# A Helical Minibinder on the Surface of an FHA Domain

The target was a bacterial FHA domain-containing protein: MSNHENSGSQSGPETTSIQIVADVLSTAAHHKLTEGEQNAVASLPPGSALLLETNGGLTGARFLLDRDEVVAGRHPACSVFLDDVTVSRRHAEFIRRGTTFEIVDHASLNGTYVNGDRVNTKLLENGDEVQIGKFRFTFYHSVQNGS

The starting design was a 75-residue minibinder: SMRAEYERIKGLEGRLTPLEALHLYAQVRIEYSEDEEDRARVRRLAAEAPEYTDEELRSYIAFNKEMIEIQIARQ

Predicted structure:
Amino acid sequence: MSNHENSGSQSGPETTSIQIVADVLSTAAHHKLTEGEQNAVASLPPGSALLLETNGGLTGARFLLDRDEVVAGRHPACSVFLDDVTVSRRHAEFIRRGTTFEIVDHASLNGTYVNGDRVNTKLLENGDEVQIGKFRFTFYHSVQNGS
Amino acid sequence: SMRAEYERIKGLEGRLTPLEALHLYAQVRIEYSEDEEDRARVRRLAAEAPEYTDEELRSYIAFNKEMIEIQIARQ
Repeated sequence: MSNHENSGSQSGPETTSIQIVADVLSTAAHHKLTEGEQNAVASLPPGSALLLETNGGLTGARFLLDRDEVVAGRHPACSVFLDDVTVSRRHAEFIRRGTTFEIVDHASLNGTYVNGDRVNTKLLENGDEVQIGKFRFTFYHSVQNGS
Repeated sequence: SMRAEYERIKGLEGRLTPLEALHLYAQVRIEYSEDEEDRARVRRLAAEAPEYTDEELRSYIAFNKEMIEIQIARQ
């Protein structure tokens, strides 16, 4: 007698999604993420992303990129608000491109850098390090299936 | 090497004014950067630095140290 209780086991896509997130975190990130940061990345809704400040401390700043266009800058209206003289008022913008984001420099005074290279634009990949003024972030986009 | 100069300046930092430290870190960036537009930005920063407050100088020191560390890690 075998009750087909497999509906609860769900050996399909959910298990695959968890493994994909773990693989992305293990292969793309060379920095230690806290357990909270790992959970936040794993829980990203489809089409969203996180910027995780890499300068350490008890809790690093984190910014959710959950719209088609997100501005980073020193102006208080910026969603990625970076209040420091090294950051231009509207320094850079994150623009959604499918499952990830493109970063676009807005003619900033000090430049926008990805993995140490100054960029005008760049399509971001998980684990990319973004430097805006004195602030350094690691970028992670959701790997969950959309719709 | 860039690492050797960076470590030397870090070892001196406690004996430097913020302006002196910024100028030294800026020189490292100018000497070892391969991007002329980046060098031009750093030269401009160094030229304007005497007009900054100590708080602003410390922010720019942090900025340039981050950039140097990223470049070193890529070697």

The site consisted mostly of target loops, bearing Val85, Asn110, Tyr113, Arg118 and Lys134, with Gln131 and Arg136 contributed by strands. Binder helix 4 covered much of this surface, while helix 3 and the preceding loop met the stretch from Leu109 to Arg118.

All structures and outcomes described here were computed, and none was measured. Each trial made one mutation in the template, the best binder so far.

## Helix 4 and its surroundings

The first trial, Phe63Ile, replaced a helix 4 ring that lay against target Asn110, Gly133 and Lys134. For this variant, predicted binding deteriorated sharply. No reliable bound arrangement emerged, perhaps because a short, β-branched side chain could not cover the same surface.

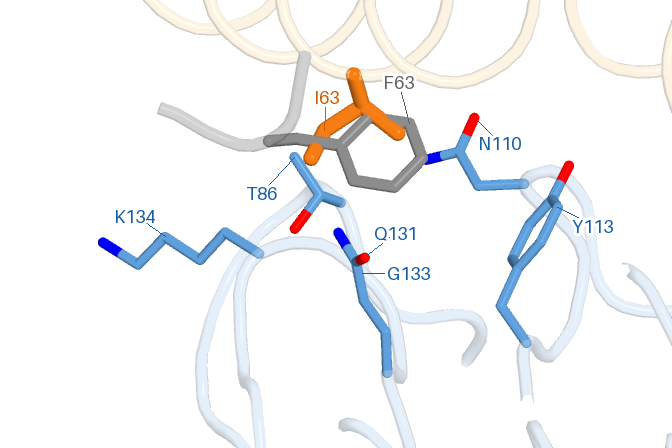
Phe63Ile near target Asn110, Gly133 and Lys134, with the old side chain gray, the new one orange and target residues blue. Throughout, dashed lines are the polar contacts of just the one model drawn; a bond that most other predictions lack is treated as absent in the text.

Phe63Leu exchanged the same ring for an aliphatic group branched farther from the backbone. According to the structural model, it decreased binding. The binder's placement was again uncertain, suggesting that hydrophobicity alone could not substitute for a flat ring.

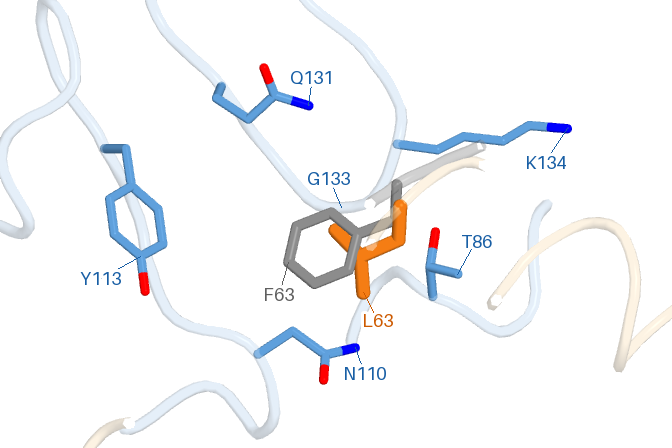
Phe63Leu beside target Asn110, Tyr113, Gly133 and Lys134.

Glu56Met removed the charge from a helix 4 residue resting on target Val85. The computed binding outlook was negative. Although methionine might seem a natural partner for valine, no dependable complex was obtained, leaving no contacts to explain the loss.

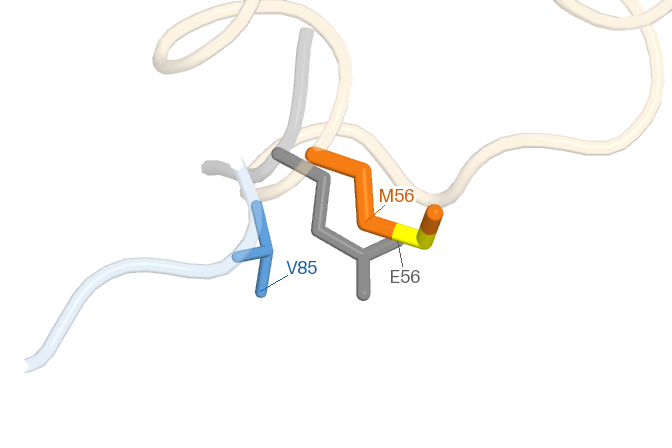
Glu56Met next to target Val85.

On helix 2, Arg29Lys altered a side chain that only grazed target Tyr113. Against the template, the computed outcome was unfavorable, and the starting design stayed. The variant had no well-defined docking position. Since the charge was preserved, arginine's reach or hydrogen-bonding capacity may have mattered.

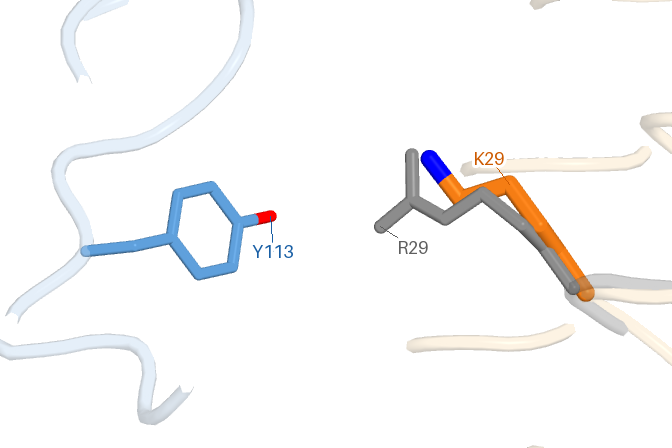
Arg29Lys near target Tyr113, with the variant superimposed on the template's pose.

Met67Val shortened a helix 4 side chain in contact with target Tyr113 and Gln131. With valine in the sequence, predicted affinity was much higher, and the variant became the template. Val67 still touched Tyr113, and the backbones of binder residues 63 and 67 hydrogen-bonded to Gln131. Binder Arg29 and Arg44 gained hydrogen bonds to target Tyr113 and the Leu109 backbone, respectively. The compact side chain probably let the helices settle closer.

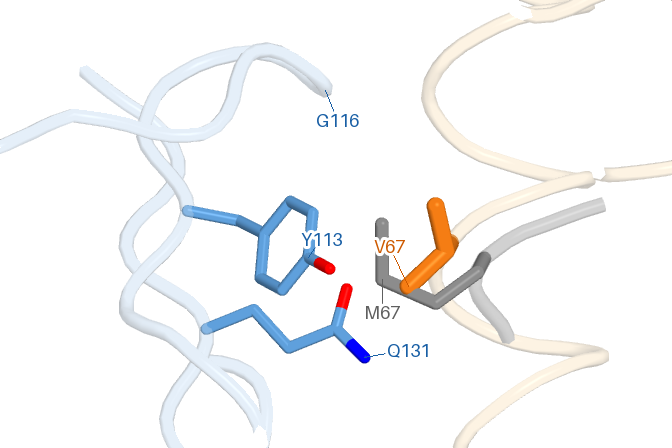
Met67Val among target Tyr113, Gly116 and Gln131.

## Helix 4 opposite target Val85 and Arg136

Tyr60Leu removed a ring that contacted target Val85, Thr86 and Asn110 and hydrogen-bonded to the last. Predicted binding deteriorated for this variant. Leu60 kept only Val85 and Thr86, and despite new contacts elsewhere, binder Arg41 and Arg44 lost their hydrogen bonds to the target's Leu109 backbone. The ring may have helped seat the binder against that loop.

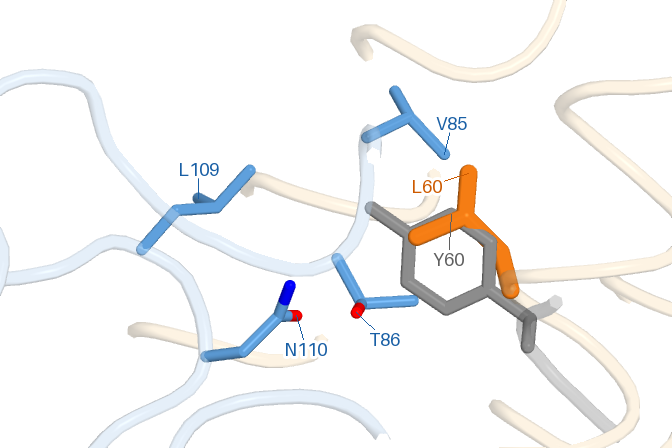
Tyr60Leu beside target Val85, Thr86, Leu109 and Asn110.

Glu66Gln neutralized a residue that touched target Asn55 and formed a salt bridge with target Arg136. In the model, the mutation increased binding, and it was carried forward. Gln66 merely brushed those residues and target Gln131 and Lys134, so its contacts did not explain the gain. Possibly the salt bridge had not repaid the cost of stripping water from the carboxylate.

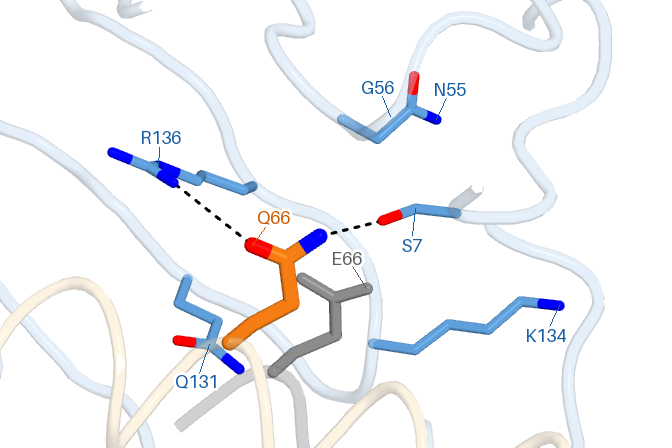
Glu66Gln near target Asn55, Gln131, Lys134 and Arg136.

Gln66Ser then shortened this loosely engaged side chain. The computed outlook was positive, and serine entered the template. Ser66 hydrogen-bonded to target Gln131, while binder Glu69 took up a salt bridge with Arg136. A small polar residue apparently fitted here while leaving the target arginine accessible to another partner.

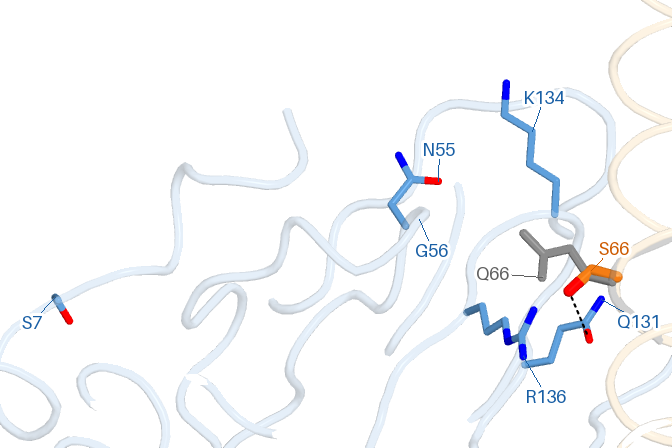
Gln66Ser near target Asn55, Gln131, Lys134 and Arg136.

Tyr60Phe deleted the hydroxyl from the tyrosine that hydrogen-bonded to target Asn110. Computed binding was about level with the template, which kept tyrosine. Like leucine, phenylalanine retained target Val85 and Thr86 and lost Asn110. Their different outcomes suggested that the aromatic ring mattered more than the hydrogen bond.

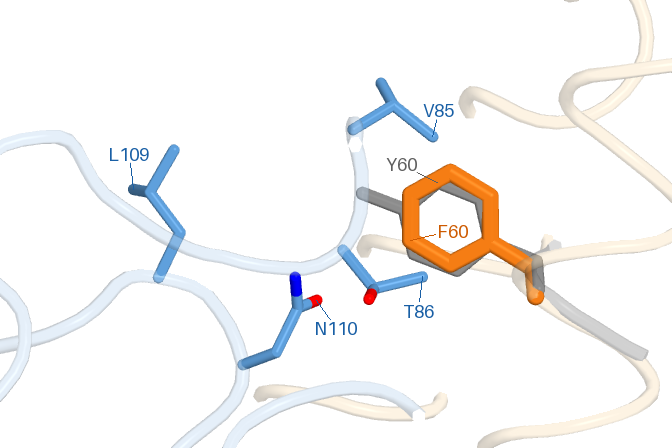
Tyr60Phe beside target Val85, Thr86 and Asn110.

## Helix 3 opposite target Arg118

Glu37Gln substituted an amide for a carboxylate that lay against target Arg118 in a salt bridge. Once glutamine was present, expected affinity was lower. Gln37 still touched the arginine and hydrogen-bonded to it, implying that the charge itself contributed here.

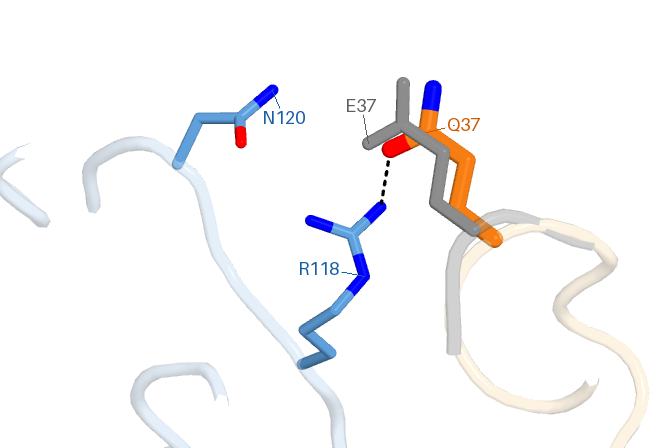
Glu37Gln with target Arg118 and Asn120.

Asp38Trp enlarged the neighboring residue, which hydrogen-bonded to target Tyr113 and touched both it and Arg118. For this variant, modelled binding deteriorated greatly. The indole contacted target Leu109, Asn110, Gly111 and Arg118, but the Tyr113 bond disappeared, as did binder Glu37's salt bridge. Broader contact apparently could not compensate for disrupted polar pairings.

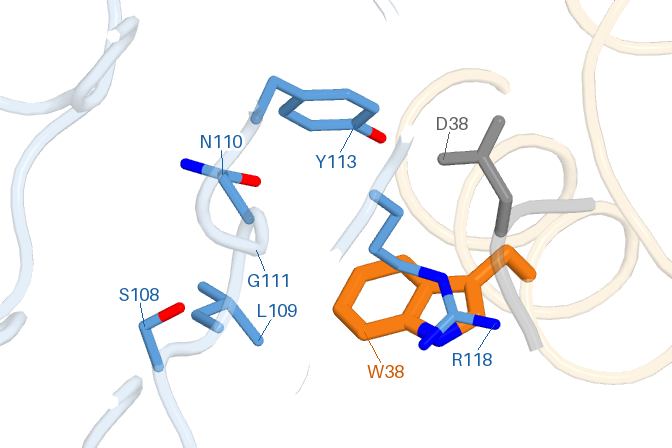
Asp38Trp among target Leu109, Asn110, Gly111, Tyr113 and Arg118.

## Across the face of helices 3 and 4

Glu69Pro replaced the helix 4 residue now paired with target Arg136. According to the model, binding fell steeply, and the binder could not be placed with confidence. Besides removing the charge, proline probably distorted the helix, since it lacks a backbone amide hydrogen.

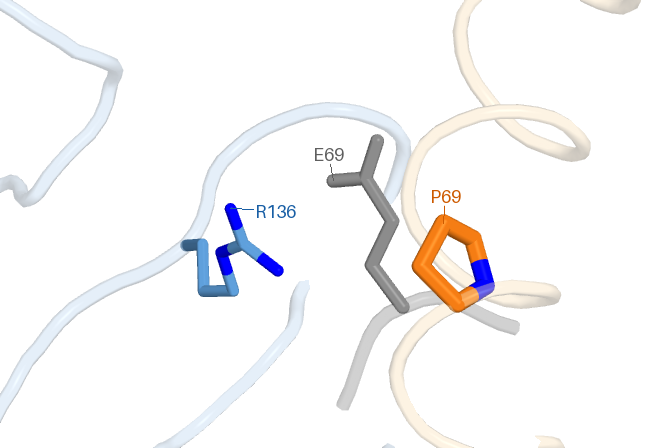
Glu69Pro opposite target Arg136.

Leu45Met changed a helix 3 residue in marginal contact with target Asn110. The predicted outlook was neutral, and leucine was retained. Met45 made no persistent target contact, consistent with a position that contributed little directly.

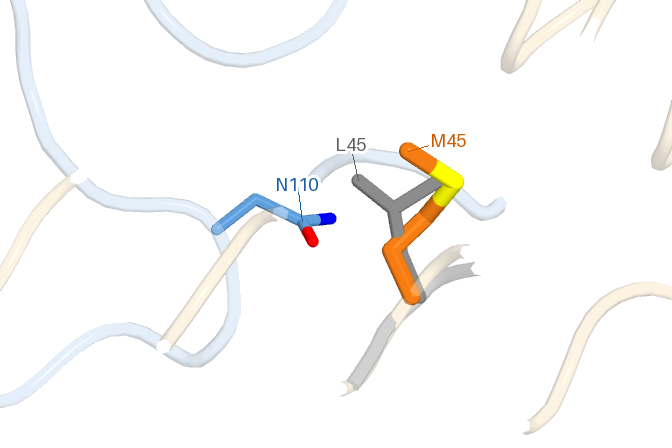
Leu45Met near target Asn110.

Phe63Trp expanded a ring that by now touched target Thr86, Asn110, Tyr113, Gly133 and Lys134. Relative to the template, computed binding was far poorer. Trp63 kept all these partners except Thr86, while binder Tyr60 lost hold of Asn110. That loss had been tolerated in Tyr60Phe, so crowding by the indole seemed a likelier cause.

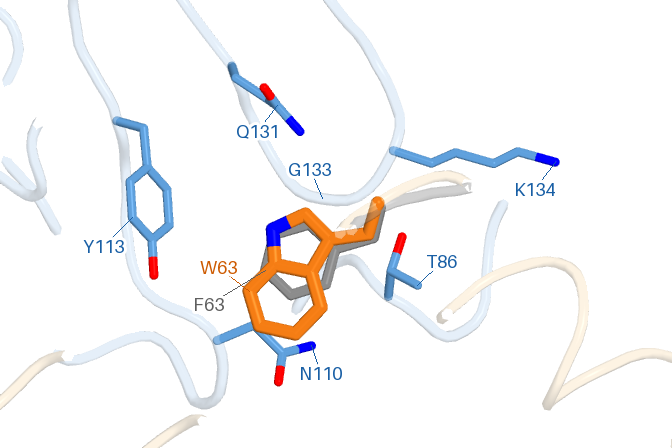
Phe63Trp among target Thr86, Asn110, Tyr113 and Lys134.

Glu56Asp shortened the acid lying on target Val85. With aspartate in place, predicted affinity was essentially unchanged, and the template kept glutamate. Asp56 still reached Val85. Together with the methionine result, this suggested that charge or polarity counted for more than length.

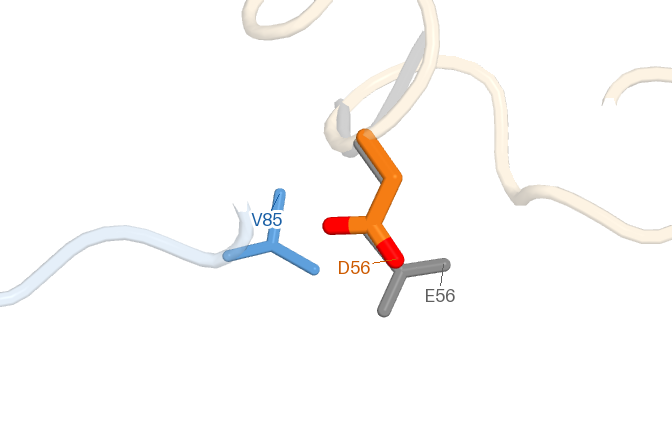
Glu56Asp next to target Val85.

Val67Arg put a long, charged side chain where valine met target Tyr113. The variant's predicted binding deteriorated severely. Arg67 hydrogen-bonded to target Gln131 and the Gly116 backbone, but binder Ala62, the Phe63 backbone and Glu69 lost their links to Lys134, Gln131 and Arg136, respectively. As with methionine, length here probably kept helix 4 from seating closely.

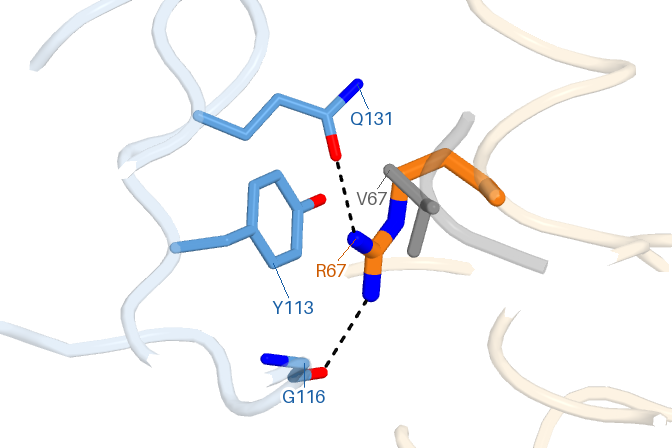
Val67Arg among target Tyr113, Gly116 and Gln131.

Phe63Tyr added a hydroxyl to the ring lying against target Asn110, Tyr113 and their neighbors. The model indicated decreased binding. Tyr63 preserved the ring's contacts and added hydrogen bonds to Tyr113 and the Asn110 backbone, so contacts alone did not account for the result. Burying the hydroxyl may have cost more than those bonds returned.

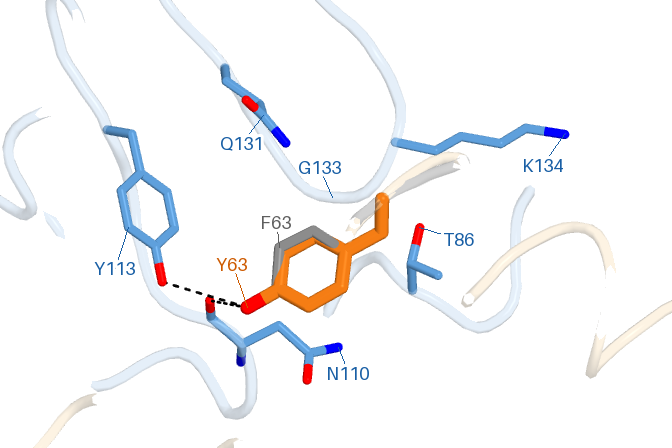
Phe63Tyr near target Asn110 and Tyr113, with the template superimposed on the variant's pose.

Asp38Leu placed a nonpolar group of similar shape where aspartate met target Tyr113 and Arg118. The computed outlook was strongly negative, and no trustworthy bound structure emerged. Together with the tryptophan result, this pointed to a need for a small polar residue, probably an acid.

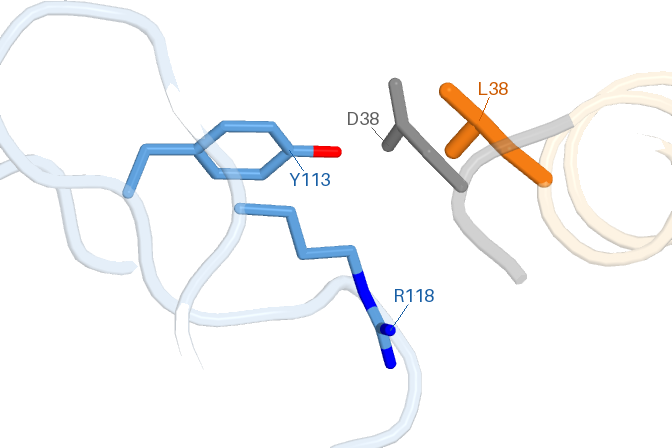
Asp38Leu beside target Tyr113 and Arg118.

## The assembled interface

The best design carried Met67Val and Glu66Ser, the latter reached through glutamine, and was predicted to bind far better than the start, with a confidently modelled interface.

Its sequence was: SMRAEYERIKGLEGRLTPLEALHLYAQVRIEYSEDEEDRARVRRLAAEAPEYTDEELRSYIAFNKSVIEIQIARQ

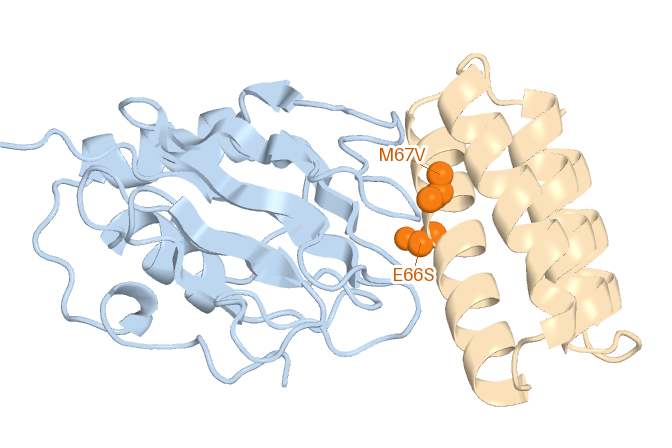
The final complex, with the target pale blue, the binder pale orange and the mutated side chains Ser66 and Val67 as orange spheres.

On binder helix 4, the predictions favored closely fitted side chains: phenylalanine at 63 against target Asn110, Tyr113, Gly133 and Lys134, an aromatic ring at 60 over Val85 and Thr86, compact valine at 67 against Tyr113, and small, polar serine at 66 beside Gln131. Around these, they favored acids at binder positions 37 and 38 facing target Arg118 and Tyr113, a helix-compatible acid at 69 for Arg136, either acid at 56, and arginine over lysine at 29.

They disfavored aliphatic, larger or hydroxylated replacements at 63, long side chains at 67, hydrophobic residues at 38 and 56, and proline within helix 4. Added hydrogen bonds did not ensure better predicted binding, particularly when they came at the expense of neighboring contacts.